Design review of a minibinder against a Cupin type-2 domain-containing protein

The target was a Cupin type-2 domain-containing protein from unclassified Bosea.

Target sequence: MTGGDGIAETTSSARVTGRVDVTATPESENSGLAARMTFHPGARTDWHTYPAGQTLLVIEGLGRAQRGDGAIEPMQPGDAIWFEPGERRWFGASPEHSIALLVLAESGSDDDVVWLESVDDADYHAN

Starting binder sequence: MRKKLKKLKKVMKKIEKQLKKVAKKYKKYEEKLEEYFKIKEKFEKVKNEKELEDVIIQLAFVVNAVIRNSDPLSEKVVNKFKKILKELLVLLR

Predicted starting complex, target first:
């Protein structure tokens, strides 16, 4: 996941598949972290959890996400996706379109992401 | 940039109005109103597109936090904040 308050950072390739461009804003005294992320077609995160809540806000483009043992959820401009603390998730672009997201992480006792398995092509395309 | 500044000013007036209303009624939103005014101070000093984008993102964070922590707000009030959030996201395009 992206890091750095207001500083653009490249995510580790071990945490994403495909190309992801990342920018973050400085954390305010009473705010969590905010990052703008653009996922290129087919790009996605590994499965992961946050110890605090996480919100995805879709600026533009088309994407997909998955939580727990649920079905893949499509994302489109104006959508908001709220993930609960500890809930397994991954997210990214659709196969043929990029997606631009705001990724908002709420403040908590530990903001560290727990990275899990990668999302291979078979799982990324699953129904 | 000047057109986006004008549009953002209008959206900020909506944010301020709604935050003042909910903070007056429920103490739990006072912190978000205070955070809004800090962001407004930054907005008044914006000099370039990057700083403007940062302001919009910070406003989206505040508005989203109200939506996520919306008990005891009515569905009507929550929907006003959701509409405002969509307006902010359009400005980021």
């Amino acid at each position: 996941m992206t890091g750095g308050d207001g500083i653009a950072e490249t995510t580790s390739s071990a945490r994403v598949t495909g190309r992801v461009d990342v920018t973050a804003t400085p954390e305010s005294e009473n705010s969590g972290l905010a990052a703008r992320m653009t996922f290129h077609p087919g790009a996605r995160t590994d499965w992961h959890t946050y110890p605090a809540g996480q919100t995805l806000l879709v600026i533009e483009g088309l994407g997909r996400a998955q939580r727990g043992d649920g079905a893949i959820e499509p994302m489109q401009p104006g959508d908001a996706i709220w993930f609960e603390p500890g809930e397994r998730r991954w997210f990214g672009a659709s196969p043929e379109h990029s997606i631009a997201l705001l990724v908002l992480a709420e403040s908590g006792s530990d903001d560290d992401v727990v990275w899990l398995e990668s999302v291979d092509d078979a799982d990324y395309h699953a129904n | 940039m000047r057109k986006k500044l004008k549009k953002l000013k209008k959206v900020m007036k909506k944010i301020e109005k709604q935050l003042k209303k909910v903070a007056k009624k429920y103490k739990k939103y006072e912190e978000k109103l205070e955070e809004y005014f800090k962001i407004k101070e930054k907005f008044e000093k914006v000099k370039n597109e990057k700083e403007l984008e940062d302001v919009i993102i910070q406003l989206a964070f505040v508005v989203n936090a109200v939506i996520r922590n919306s008990d005891p707000l009515s569905e009507k009030v929550v929907n006003k904040f959701k509409k405002i959030l969509k307006e902010l996201l359009v400005l980021l395009r």

All structures and binding outcomes described here were predicted by computation, and none was measured.

Round 1. The substitution L92R, in binder helix 4, made predicted binding far weaker than for the starting design, which remained the baseline. Leu92 had rested against target Ile59 while its backbone hydrogen-bonded to target Arg36. With arginine, the binder could not be placed reliably on the target. A positive charge was probably a poor match for a hydrophobic spot beside another arginine.

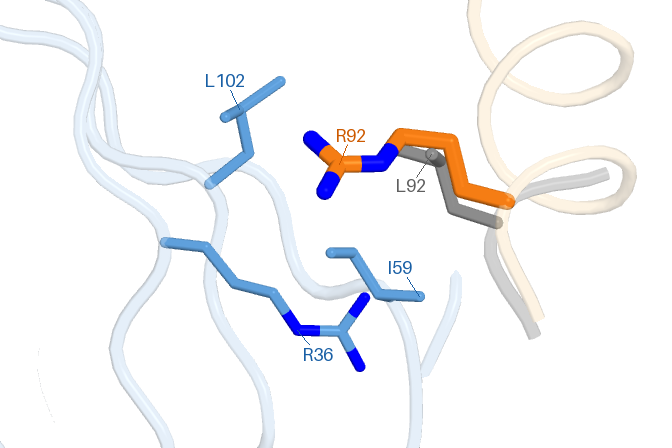
L92R is shown with the old side chain in gray, the new one in orange, and target Arg36, Ile59 and Leu102 in blue. Each close-up shows one of several predicted models, with close polar atoms joined by dashes; the text counts only contacts that most of the models share.

Round 2. D54E, in helix 3, left predicted binding about the same. Binder Asp54 had made no consistent contact with the target, whereas the longer glutamate reached Pro26 in a target loop. That added touch brought no evident benefit, and aspartate was kept.

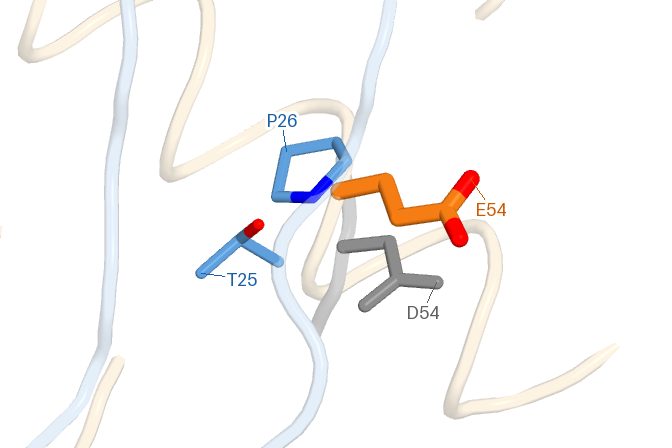
D54E is shown with target Thr25 and Pro26.

Round 3. With E53M, also in helix 3, the design was expected to bind about as well as the baseline. Binder Glu53 had formed a salt bridge with target Arg36, and methionine gave this up without finding a lasting partner. The salt bridge therefore seemed to contribute little, as is common for charge pairs that compete with water. The substitution was not adopted.

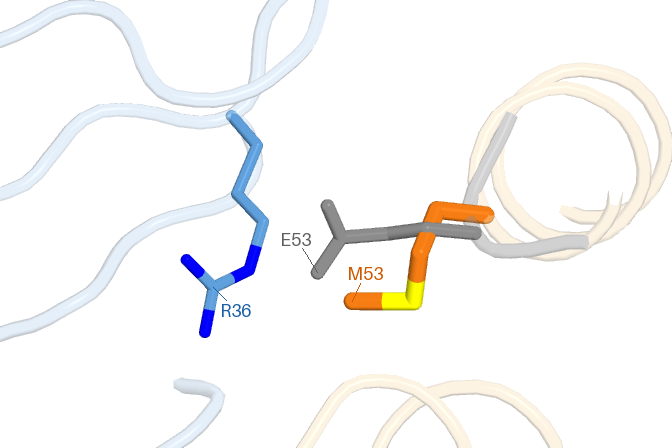
E53M is shown with target Arg36.

Round 4. The helix 4 variant L89D was predicted to bind far more weakly and was discarded. Binder Leu89 had lain against target Leu57; aspartate met target Ile59 instead, and the binder shifted. Some new contacts formed, but binder Glu53, Ile57 and Asn64 lost their respective interactions with target Arg36, Leu102 and Trp82. The likely cause was the cost of pressing a carboxylate against a hydrophobic strand.

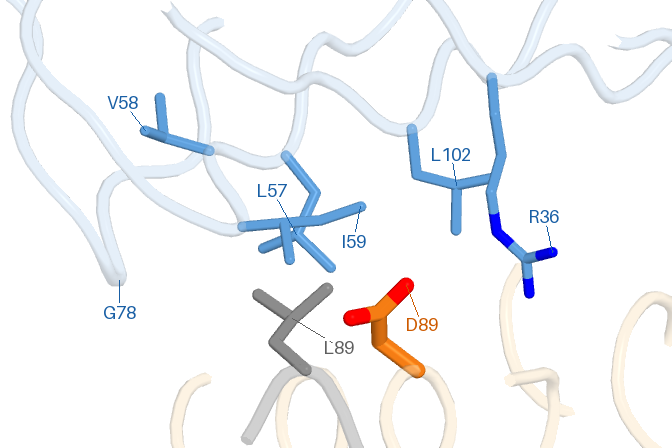
L89D is shown with target residues including Leu57, Ile59 and Gly78.

Round 5. L92F gave weaker predicted binding, so leucine stayed. Phenylalanine kept the contact with target Ile59 and reached target Leu102, but the backbone hydrogen bond to target Arg36 disappeared. Neighbouring binder Arg93 also stopped packing against target Ile59 and Glu60. Although hydrophobic, the ring seemed too bulky to let the end of the helix settle.

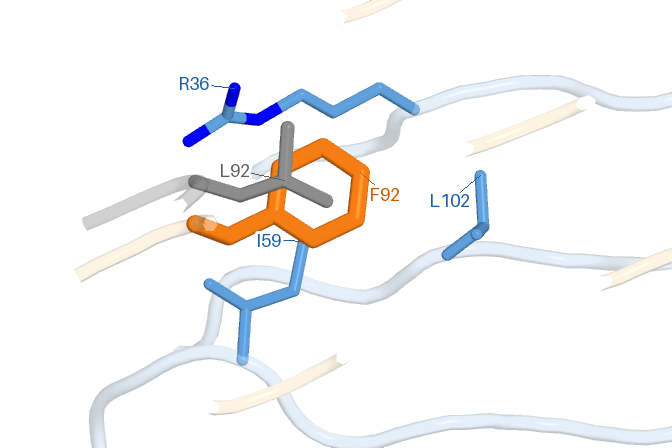
L92F is shown with target Arg36, Ile59 and Leu102.

Round 6. Reversing a charge in helix 2 with E31K made no appreciable difference to predicted binding. Neither side chain engaged the target steadily, which probably explained the tolerance. Binder Arg93 lost its packing against target Glu60 at no apparent cost, and the baseline stood.

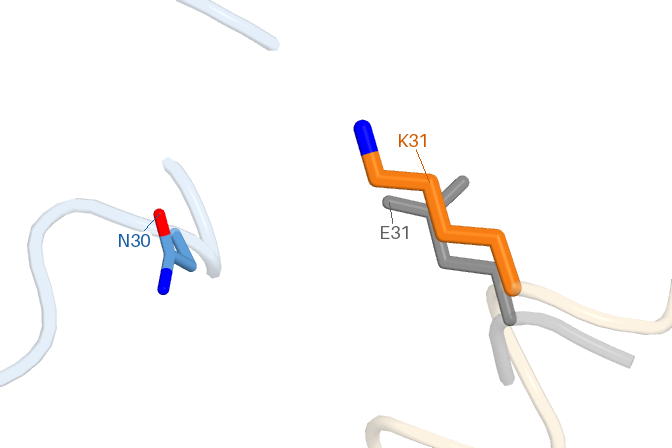
E31K is shown with target Asn30.

Round 7. The design carrying L85Y, in helix 4, was expected to be a weaker binder and was set aside. Tyrosine preserved leucine's contact with target Leu57 and added a hydrogen bond to the backbone of target Asp79. However, binder Phe61 left target Ser31 and Gly32 for Leu57 and Leu102, and binder Asn64 lost its hydrogen bond to target Thr55. Making room for the ring may have disturbed helix 3 more than the new bond could repay.

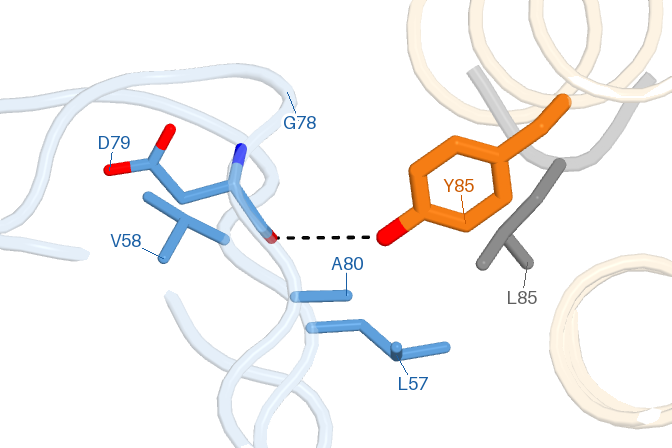
L85Y is shown with target residues including Leu57 and Asp79.

Round 8. With Q58N, in helix 3, the design was predicted to bind more tightly and became the baseline. Binder Gln58 had only grazed target Pro26, while asparagine hydrogen-bonded to target Asn30 and the backbone of target Glu27. Binder Lys42 also gained a salt bridge with target Glu29, and binder Phe61 exchanged target Ser31 for Asn30. Shortening the side chain by one methylene apparently placed the amide where it could pair with this polar loop.

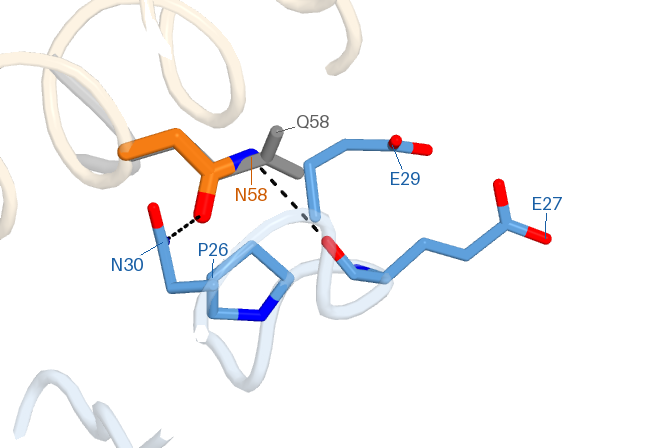
Q58N is shown with target Pro26, Glu27, Glu29 and Asn30.

Round 9. E35K, in helix 2, left predicted binding level with the new baseline and was not retained. Binder Glu35 had leaned on target Asn30, whereas lysine merely brushed target Ser31. Among other rearrangements, the salt bridge between binder Lys42 and target Glu29 vanished, suggesting that it was dispensable or was offset by new packing against target Thr25.

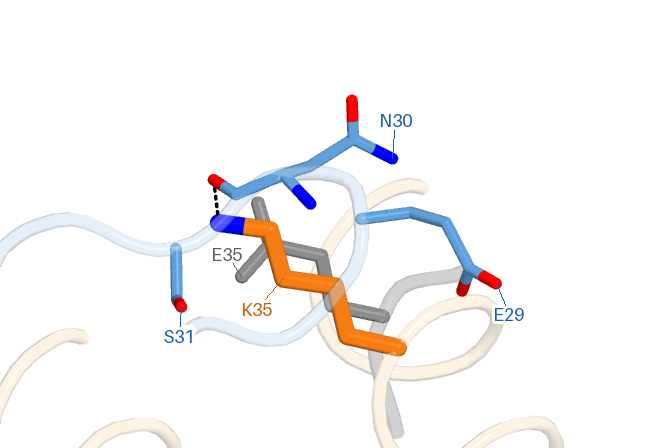
E35K is shown with target Glu29, Asn30 and Ser31.

Round 10. Predicted binding was essentially unchanged by V62I in helix 3, and valine was kept. Binder Val62 had made glancing contact with target Asn30, and isoleucine had no regular partner. Binder Lys42 parted from target Glu29, and binder Asn58 lost its bond to the backbone of target Glu27. The contacts did not explain why these losses were tolerated.

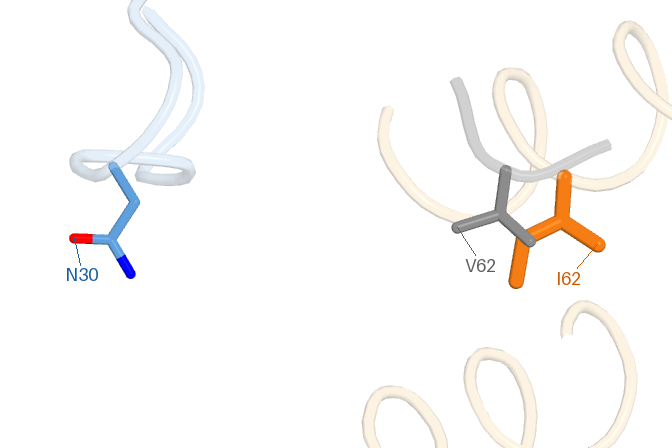
V62I is shown with target Asn30.

Round 11. L92F, now made on the baseline containing Asn58, was predicted to bind far more weakly and was dropped. Phenylalanine touched target Arg36 and Ile59 but lacked leucine's backbone hydrogen bond to Arg36 and its contact with target Leu102. Farther away, binder Lys42 and Asn58 lost their links to target Glu29 and Asn30, respectively. As in round 5, the ring appeared to fit poorly, here with effects reaching the target loop.

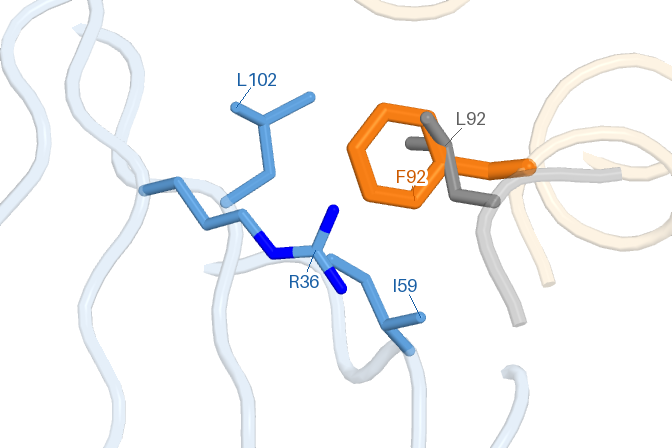
L92F is shown with target Arg36, Ile59 and Leu102.

Round 12. The L85D variant was expected to bind about as tightly as the baseline and was not carried forward. Aspartate only skimmed target Leu57, where leucine had packed. Binder Asn64 traded target Thr55 for Leu57, and binder Asn58 lost its bond to target Asn30. Taken with round 7, this suggested that binder position 85 accepted a small charged residue more readily than a large ring, although the baselines differed.

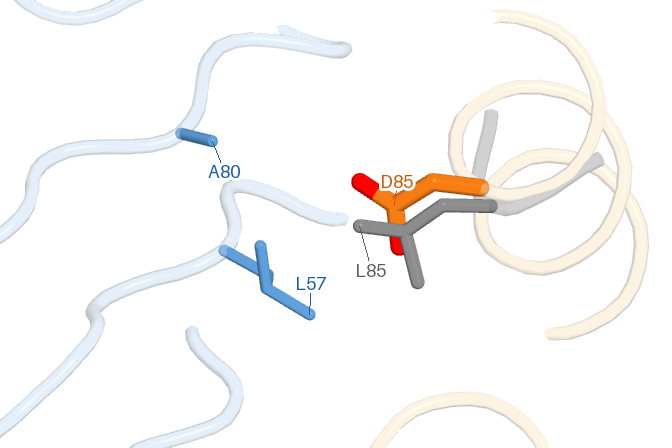
L85D is shown with target Leu57 and Ala80.

Round 13. N64W, in helix 3, weakened predicted binding, and asparagine stayed. Like binder Asn64, tryptophan hydrogen-bonded to target Thr55 and sat against Thr55 and Leu104. It did not reproduce the hydrogen bond to target Trp82, and binder Ile67 also lost contact with that residue. The large indole probably hindered a close approach to Trp82.

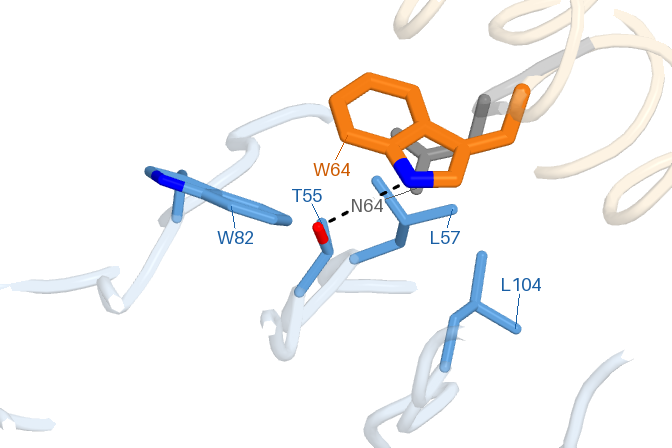
N64W is shown with target Thr55, Leu57, Trp82 and Leu104.

Round 14. Repeating L92R on the current baseline made predicted binding far weaker, and the variant was rejected. Arginine still touched target Ile59, but leucine's contact with target Leu102 and backbone bond to target Arg36 were gone, as were several contacts with the target loop. The new positive charge lay close to Arg36, supporting the repulsion suspected in round 1.

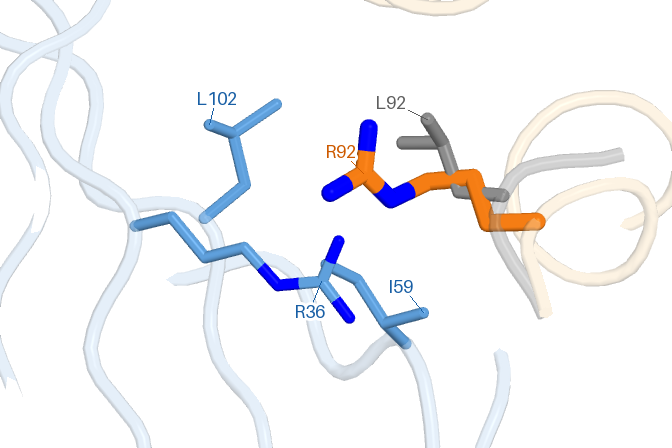
L92R is shown with target Arg36, Ile59 and Leu102.

Round 15. With R93Y at its C-terminus, the design was expected to be a much weaker binder, so arginine was retained. Tyrosine still lay against target Ile59 and Glu60 but lacked arginine's hydrogen bond to the Ile59 backbone. Binder Asn58 and Asn64 also lost their bonds to target Asn30 and Trp82, respectively. Arginine may have anchored this end through its hydrogen-bond donors and a charge complementary to Glu60.

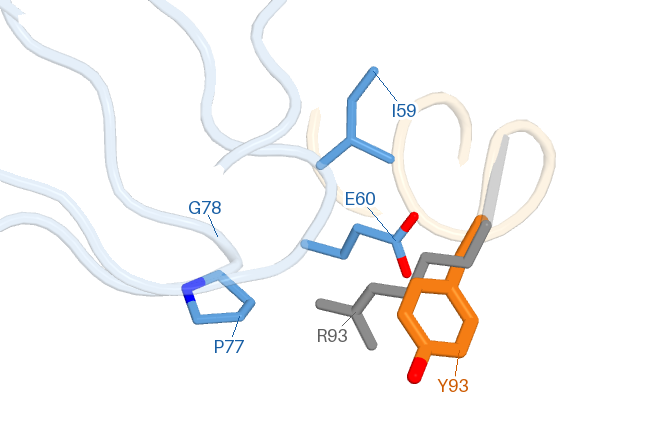
R93Y is shown with target Ile59, Glu60, Pro77 and Gly78.

Round 16. E31D had no clear effect on predicted binding, and the baseline was unchanged. Binder Glu31 had lightly touched target Ser31, while the shorter aspartate made no persistent contact. Together with round 6, this suggested a peripheral position where neither charge nor length mattered much.

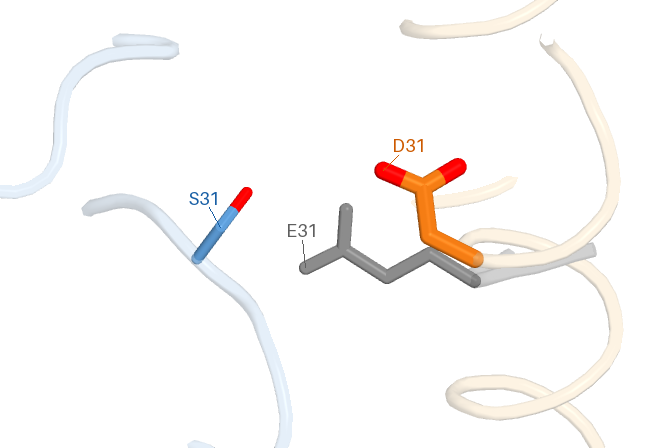
E31D is shown with target Ser31.

Round 17. F61M, in helix 3, made predicted binding stronger and was adopted. Binder Phe61 had contacted target Asn30, Gly32, Leu104 and Glu106. Methionine kept Gly32 and Leu104 and exchanged the others for target Ser28, Leu33 and Ala34. Its flexible, unbranched side chain probably followed the junction of loop and strand better than a rigid ring. The gain came even though binder Asn58 lost its hydrogen bond to target Asn30.

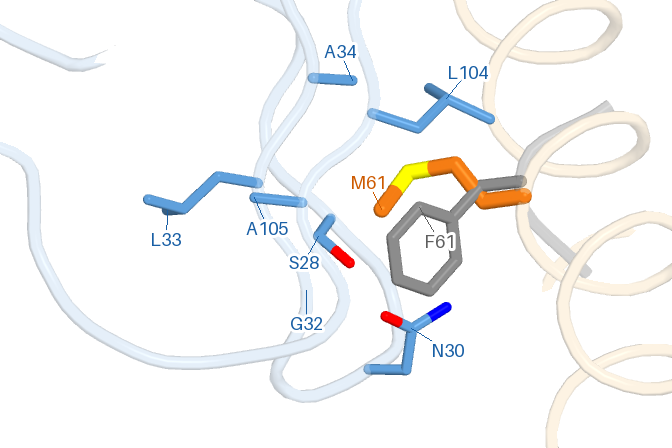
F61M is shown with target residues including Ser28, Gly32, Leu33, Ala34 and Leu104.

The best design overall carried Q58N and F61M. It was predicted to bind far more tightly than the starting design, and its interface was modelled with confidence.

Final binder sequence: MRKKLKKLKKVMKKIEKQLKKVAKKYKKYEEKLEEYFKIKEKFEKVKNEKELEDVIINLAMVVNAVIRNSDPLSEKVVNKFKKILKELLVLLR

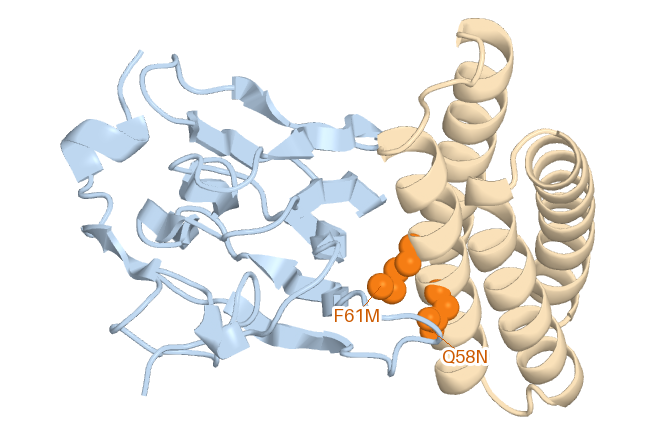
The final complex is shown with the target in pale blue, the binder in pale orange, and the side chains changed by Q58N and F61M as orange spheres.

The predictions favored a binder that covered the target's hydrophobic strands with nonaromatic, nonpolar side chains. In the final model, binder Leu89 lay on target Leu57 and Gly78, and binder Leu92 on target Ile59, with its backbone bonded to target Arg36. Flexible Met61 of the binder fitted between the target loop and target Ala34 and Leu104. Binder Ile57, against target Pro26 and Leu102, and binder Arg68, against target Trp82, also belonged to the interface but were never varied.

Around that patch, the predictions favored polar side chains of suitable reach. A short amide at binder position 58 bonded to the backbone of target Glu27 and Glu29, and another at position 64 bonded to target Thr55. Binder Arg93 held the backbone of target Ile59 and formed a salt bridge with target Glu60. By contrast, the salt bridges made by binder Lys42 and Glu53 could be lost without a clear penalty, and the substitutions tried at binder positions 31, 35, 54 and 62 changed little.

The changes to avoid, judging by predicted binding, were a negative charge at binder position 89, a positive charge at 92, and large aromatic side chains at 64, 85, 92 and 93. Every aromatic residue introduced weakened predicted binding, while replacing the ring at 61 with methionine strengthened it, suggesting that this surface rewarded a close fit more than added bulk.